Scientist: The target is an EthD family reductase from a Thermoproteota archaeon.

Target sequence: MYKIFVIYPKPSNVQSFDEHYEKVHIELVKRLPKLKKLRINKIIGTPTGEAEYYLIAELLFDSKQDLETALNSKEMKEAARDAMKISEGKMKVFFAEEYEKV

Starting minibinder: GLKERFESLVEILEKEDLFNDDIIYFVRFFARSLAELGELKKEIEEAEDKESEEMKRKIINYELSRIFYRNLLDDLQEVIDKLIEEKKKGKNQ

Backbone model:
């Protein structure tokens, strides 16, 4: 499994961010070609102070090729533009390969 | 390359006075990471052992990052070209 982590610091206006994310942003992400699953993690906190991040999204793909297809798509242009808008350009993006141990 | 394209687009944005909040957010996102992509490319090109697990991950990161940033710069260029064309027609819609 390949994935994109999209990491959002605490937005300037949390209520506005949450409403837009739920009503608009999720629908843009769902349009991505080859997207297998979207996982949304709202950060509860950290034991050692203030949480640096507010929300972490995981976009899951079956293969590197599927991820490349999504990254090159017009739907990615739209989703990324919206993510840059609601994060005020402060989002961070990571690519990862997931594996499990039992 | 991608750095030169980005810098050229920023110069156009300044010259034509086209910055708005959405464009500022785009520029902010790119400013943090673009030099690192160039360093990653150089590291891969200079590596003697491209088969190590560390180097394989760096190559994949470079490939994915290049696709992602190229697609986004294409989007920014389209937005800028459209804004310039609208400005030349004397209409702002």
């Amino acid at each position: 499994m390949y994935k994109i982590f999209v990491i959002y610091p605490k937005p300037s206006n949390v209520q506005s961010f949450d409403e837009h994310y739920e009503k608009v942003h999720i629908e843009l992400v769902k349009r991505l070609p080859k997207l297998k699953k979207l996982r949304i993690n709202k950060i509860i906190g950290t034991p050692t102070g203030e949480a640096e991040y507010y929300l972490i999204a995981e976009l899951l793909f079956d293969s590197k090729q599927d991820l490349e297809t999504a990254l090159n798509s017009k739907e990615m242009k739209e989703a990324a533009r919206d993510a840059m808008k609601i994060s005020e350009g402060k989002m961070k993006v990571f690519f990862a390969e997931e594996y499990e141990k039992v | 390359g991608l750095k030169e394209r980005f810098e050229s687009l920023v110069e156009i944005l300044e010259k034509e006075d086209l910055f708005n909040d959405d464009i500022i957010y785009f520029v902010r996102f790119f400013a943090r990471s673009l030099a690192e992509l160039g360093e990653l490319k150089k590291e891969i090109e200079e590596a003697e052992d491209k088969e190590s697990e560390e180097m394989k991950r760096k190559i994949i990161n470079y490939e994915l990052s290049r696709i992602f940033y190229r697609n986004l710069l294409d989007d920014l260029q389209e937005v800028i070209d459209k804004l310039i064309e609208e400005k030349k027609k004397g209409k702002n819609q």

Colleague: Every structure and outcome here is predicted, not measured.

Scientist: Would the binder mutations F29H, I60L and E78M tighten or loosen its grip?

Colleague: Loosen it greatly, by prediction, so the start remains the working design. Unlike Phe29, the smaller, polar His29 misses target Val93. Met78 gives up a salt bridge to target Lys77, while Leu60 still meets target Lys64. Either loss could contribute.

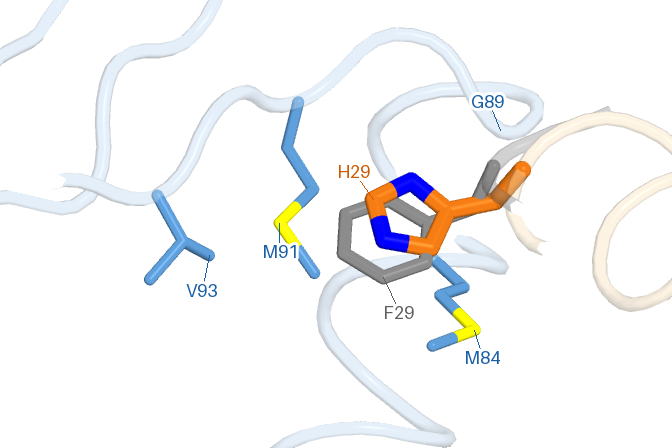
F29H beside target Met84, Gly89, Met91 and Val93, with the old side chain gray, the new orange and the target blue. Only one of the repeated predictions is pictured each time, with dashes for its possible hydrogen bonds; the text follows the consensus of the predictions, so the two can differ.

Scientist: Is the I23L, L64V, N71T mutant a poorer binder than the working design?

Colleague: No, it is predicted to be equivalent, and isn't kept. Val64 retains target Phe95 but loses Leu67, Glu68 and Leu71. Thr71 keeps one of two hydrogen bonds to the target backbone and picks up target Met76. Binder position 23 makes no lasting contact either way.

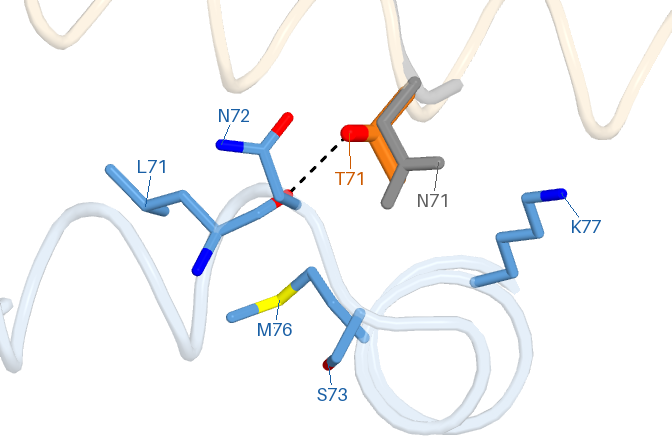
N71T beside target Leu71, Ser73, Met76 and Lys77.

Scientist: Are I67K, L72K and D75S a help, a hindrance or neither?

Colleague: A large predicted hindrance, so they are dropped. Ile67 normally rests against target Glu68, Leu71 and Asn72, Leu72 against target Ala80, and Asp75 pairs with target Arg81. The mutant cannot be placed reliably on the target. Putting charges at packing positions while removing a salt bridge may be why.

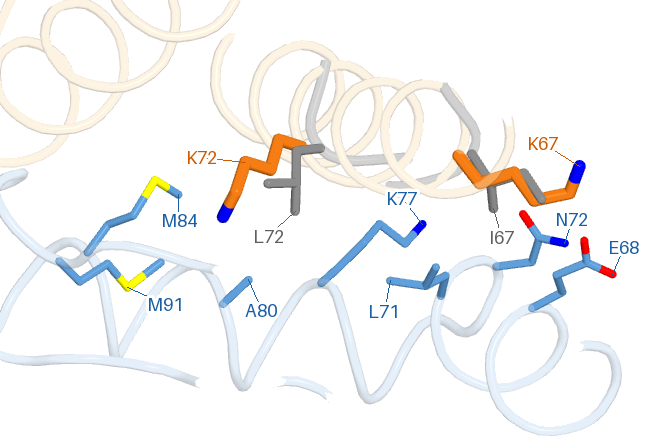
I67K and L72K beside target Glu68, Leu71, Asn72 and Ala80.

Scientist: After Y25A and L64F, does the binder attach better?

Colleague: No, about as before in the model, and the working design stays. Ala25 keeps target Glu88 but releases Lys85, which binder Asp22 now touches. Phe64 extends to target Tyr2 and Lys64, yet the pair brings no net gain.

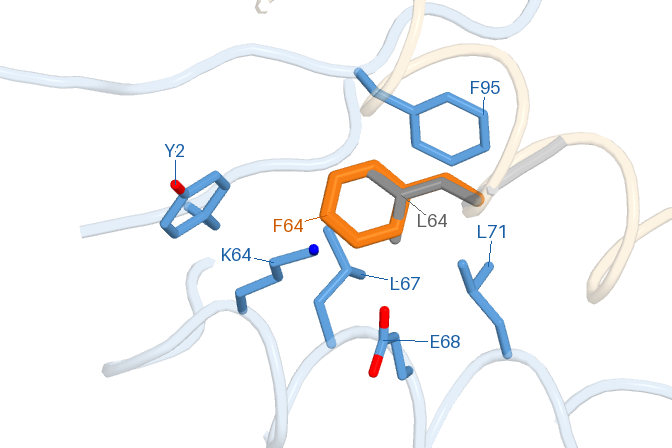
L64F beside target Tyr2, Lys64, Leu67 and Phe95.

Scientist: Would F29Y with L64F tighten or loosen the grip?

Colleague: The prediction is looser, so neither is kept. Phe64 again reaches farther, but Tyr29 loses target Gly89 and Val93, and binder Phe68 loses target Phe95. The added hydroxyl may fit poorly in this largely nonpolar patch.

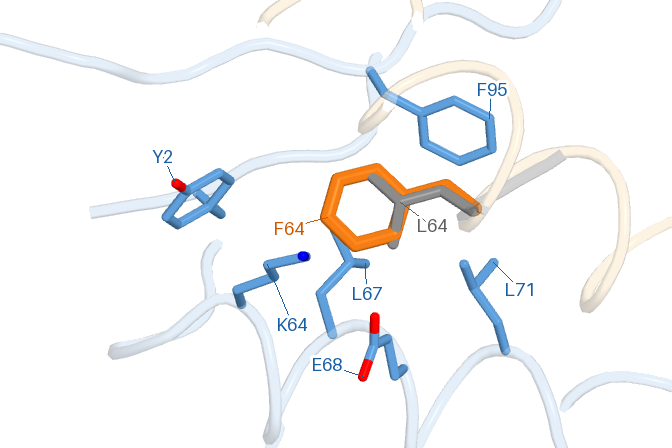
L64F among target Tyr2, Glu68, Leu71 and Phe95.

Scientist: Is the Y25M, E63P, L64M mutant a poorer binder?

Colleague: Yes, far poorer by prediction, and it is discarded. Both methionines find new contacts, but Pro63 forfeits the salt bridge to target Lys64, and binder Arg28 loses its hydrogen bond to the backbone of target Glu88. Proline, lacking a backbone NH, may also disturb the binder's third helix.

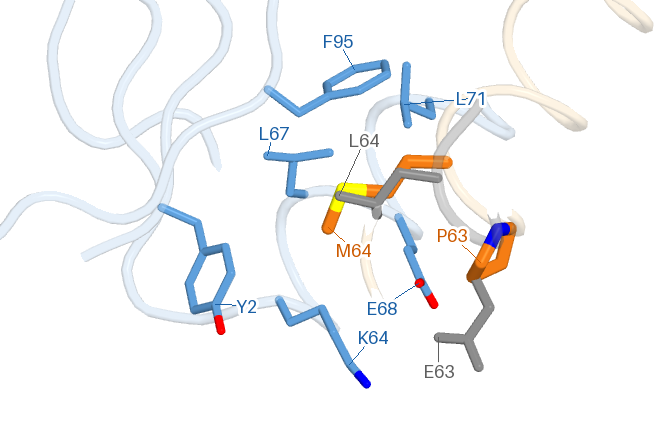
L64M and E63P beside target Tyr2, Lys64, Glu68 and Phe95.

Scientist: What is your verdict on Y25A with N71T?

Colleague: A predicted help, and this becomes the working design. Ala25 again leaves target Lys85 to binder Asp22. Thr71 gives up target Asn72 and Ser73, keeps the hydrogen bond to the backbone of target Leu71, and meets target Met76, which plausibly suits its methyl group. Each mutation also appears in an earlier neutral mutant, so neither earns sole credit.

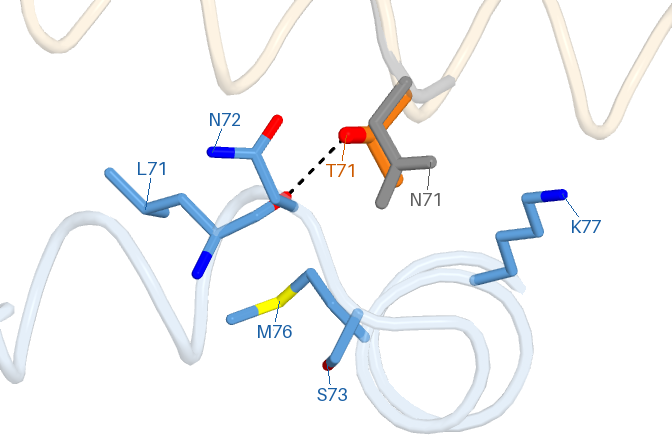
N71T among target Leu71, Asn72, Ser73 and Met76.

Scientist: After D22R, A25S and L72I, does it attach better?

Colleague: No, it is expected to attach less well, so they are left out. Arg22 leaves target Lys85 and lies against target Arg81, where two positive charges may repel. Ser25 still touches target Glu88, and Ile72 settles against target Met84, which Leu72 only grazes.

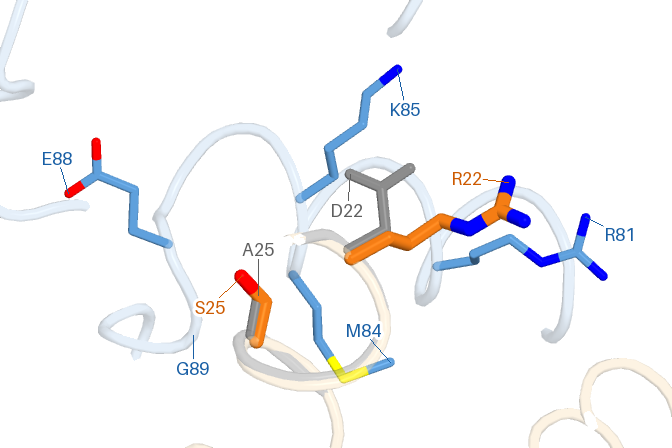
A25S and D22R beside target Arg81, Lys85 and Glu88.

Scientist: Would I60T and S65T tighten or loosen the grip?

Colleague: Neither, the prediction suggests, and the working design stands. Thr60 touches target Lys64 as isoleucine does, and Thr65, like serine, only brushes target Phe95. Binder position 60 seems not to need a strongly hydrophobic side chain.

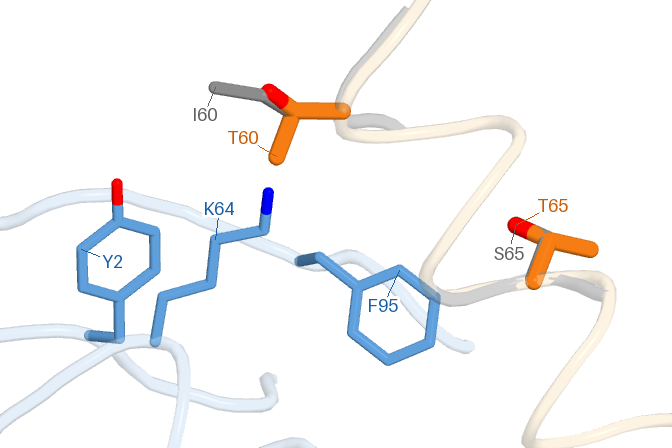
I60T and S65T beside target Tyr2, Lys64 and Phe95.

Scientist: Is the A25L, E78A mutant a poorer binder?

Colleague: Yes, poorer as modelled, so it is set aside. Ala78 cannot form the salt bridge to target Lys77. Leu25 reaches target Gly89, while binder Arg28 and Phe29 lose that residue and Phe29 also loses target Val93. Crowding by leucine, the missing charge or both could be responsible.

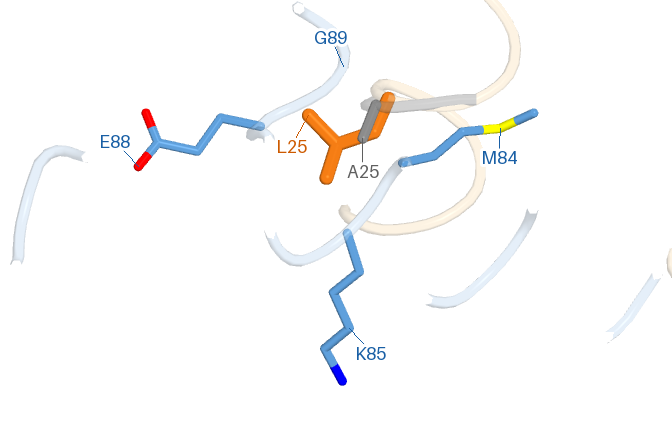
A25L beside target Met84, Lys85, Glu88 and Gly89.

Scientist: Are F29L and R32K a help, a hindrance or neither?

Colleague: A predicted hindrance, and they aren't carried forward. Leu29 holds target Met84 but loses Gly89, Met91 and Val93. Lys32 fails to keep arginine's hydrogen bonds to the backbone of target Gly89 and Met91. The charge is unchanged, so those bonds probably depend on arginine's reach and multiple donors.

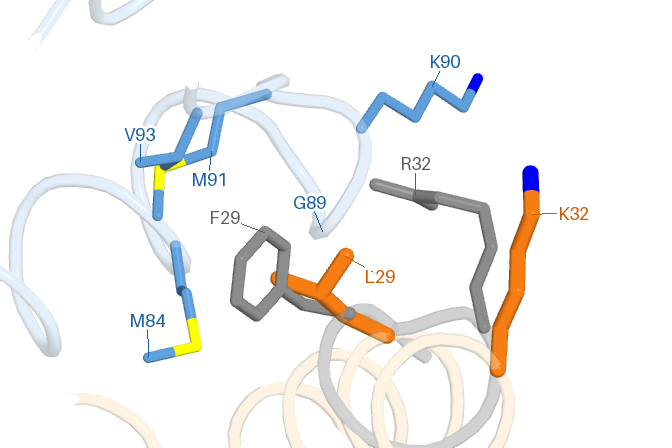
F29L and R32K beside target Met84, Gly89, Met91 and Val93.

Scientist: After E4G, M55T and I60E, does it attach better?

Colleague: Yes, it is predicted to, and all three enter the working design. Where Ile60 simply rests against target Lys64, Glu60 adds a salt bridge to it and a hydrogen bond to target Tyr2. Binder Leu64 now touches that lysine too. Binder positions 4 and 55 have no stable target contact before or after, so I60E is the likeliest contributor, though no mutant isolates it.

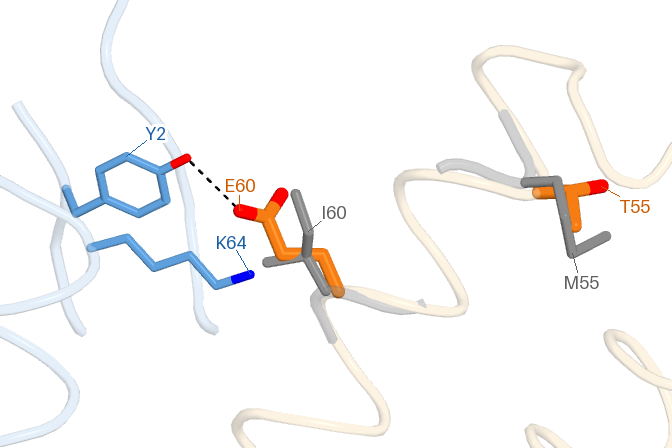
I60E and M55T with target Tyr2 and Lys64.

Scientist: Would A25L, R28E and D75L tighten or loosen the grip?

Colleague: Loosen it sharply in the model, so they are rejected. Glu28 cannot donate arginine's hydrogen bond to the backbone of target Glu88. Leu75 touches target Arg81 but cannot pair with its charge. As in the other Leu25 mutant, binder Phe29 slips off target Gly89 and Val93.

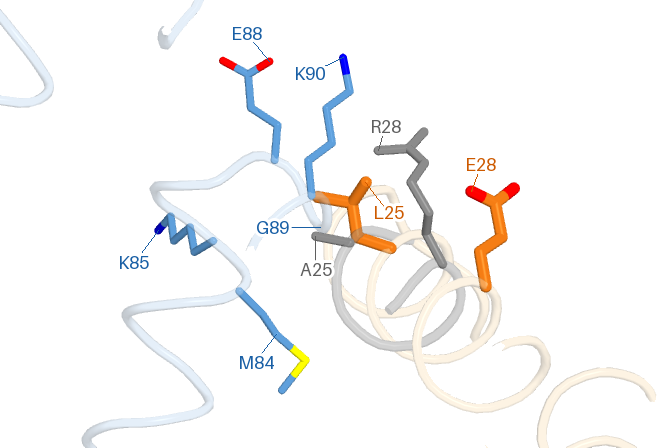
A25L and R28E beside target Lys85, Glu88, Gly89 and Lys90.

Scientist: Is the R28H, F29A mutant a poorer binder?

Colleague: Yes, it is computed to be much poorer, and is dropped. His28 loses the bond to target Glu88, and Ala29 merely grazes target Gly89. Even the binder's unchanged Arg32 loses its bonds to the target backbone, suggesting that these neighbours hold the target's loop together as a group.

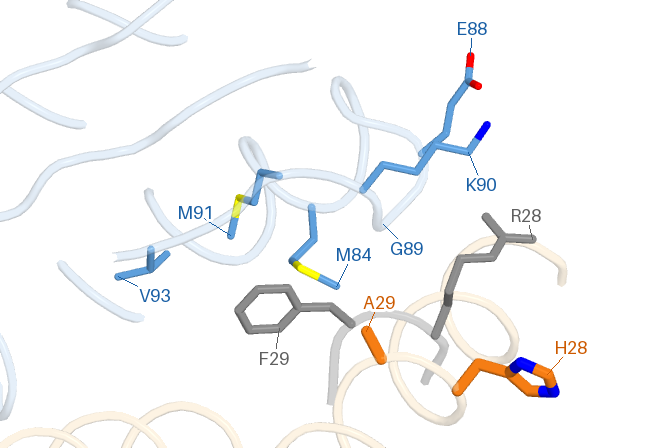
F29A and R28H beside target Met84, Glu88, Gly89 and Val93.

Scientist: What is your verdict on D22Q, F29T and E78Y?

Colleague: A major hindrance by prediction, so the working design stays. Gln22 loses target Lys85, Thr29 loses nearly all the ring's packing, and Tyr78 lacks the salt bridge to target Lys77. Binder Arg28 and Arg32 also lose hydrogen bonds to the loop, so the cost may be shared.

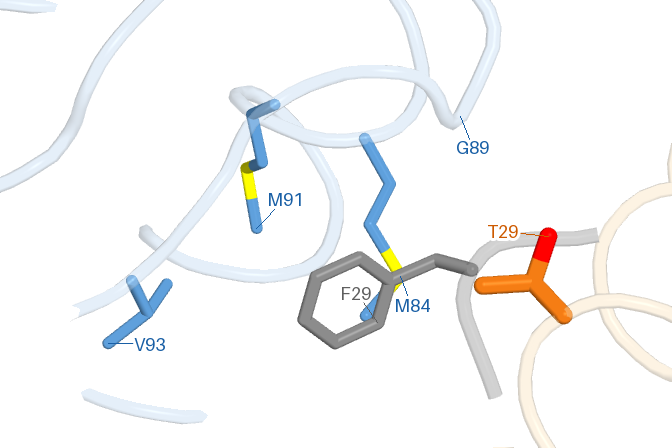
F29T beside target Met84, Gly89, Met91 and Val93.

Scientist: After A25Y, F26Q and L64F, does it attach better?

Colleague: No, predicted binding is about as before, and they aren't adopted. Tyr25 regains target Lys85, Gln26 touches target Met84 as phenylalanine does, and Phe64 adds target Tyr2. Binder Phe29 loses target Val93, and Glu60 its packing against target Lys64, so gains and losses may cancel.

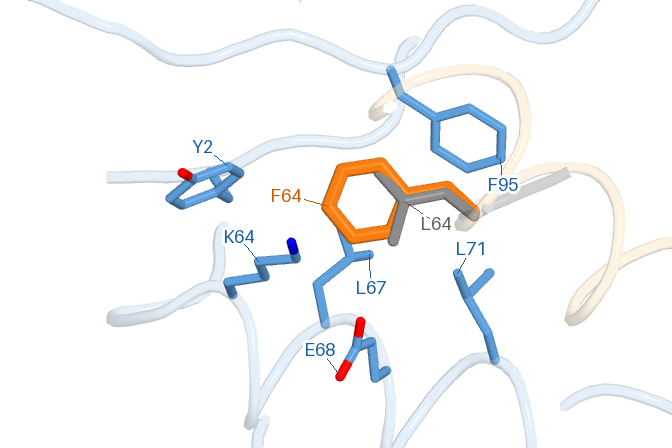
L64F beside target Tyr2, Lys64, Leu71 and Phe95.

Scientist: Which design is best overall?

Colleague: The one carrying E4G, Y25A, M55T, I60E and N71T. It is predicted to bind better than the start, with a confidently modelled interface.

Final sequence: GLKGRFESLVEILEKEDLFNDDIIAFVRFFARSLAELGELKKEIEEAEDKESEETKRKIENYELSRIFYRTLLDDLQEVIDKLIEEKKKGKNQ

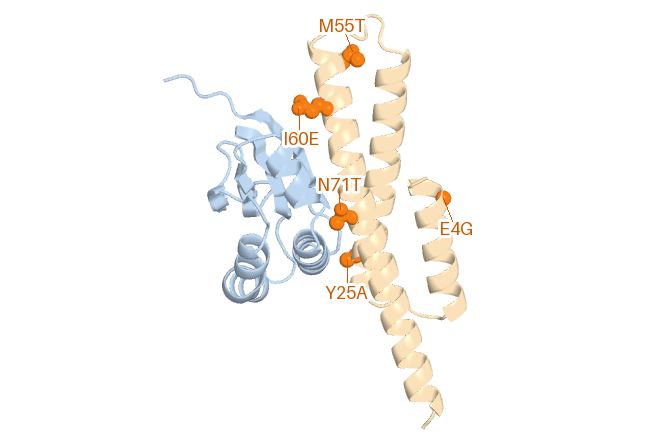
The final complex, with the target pale blue, the binder pale orange and side chains that differ from the start as orange spheres.

Scientist: What does this target want from a binder?

Colleague: On the binder's second helix, the predictions favor phenylalanine at 29 against target Met84, Met91 and Val93, flanked by arginines at 28 and 32 that bond to the loop's backbone. Every mutant replacing Phe29 fares worse, though always alongside other mutations.

On the third helix, they favor nonpolar Leu64, Ile67, Phe68 and Leu72 across the surface formed by target Leu71, Met84 and Phe95, with Thr71 offering both a hydrogen bond and packing. Around these go acidic side chains: Glu60 and Glu63 for target Lys64, Asp75 for target Arg81, and Glu78 for target Lys77.

Binder position 64 tolerates several nonpolar sizes, and position 25 accepts alanine or tyrosine. Judging from combined mutations, the predictions disfavor losing those salt bridges, lysines at 67 and 72, arginine at 22, leucine at 25 and proline at 63.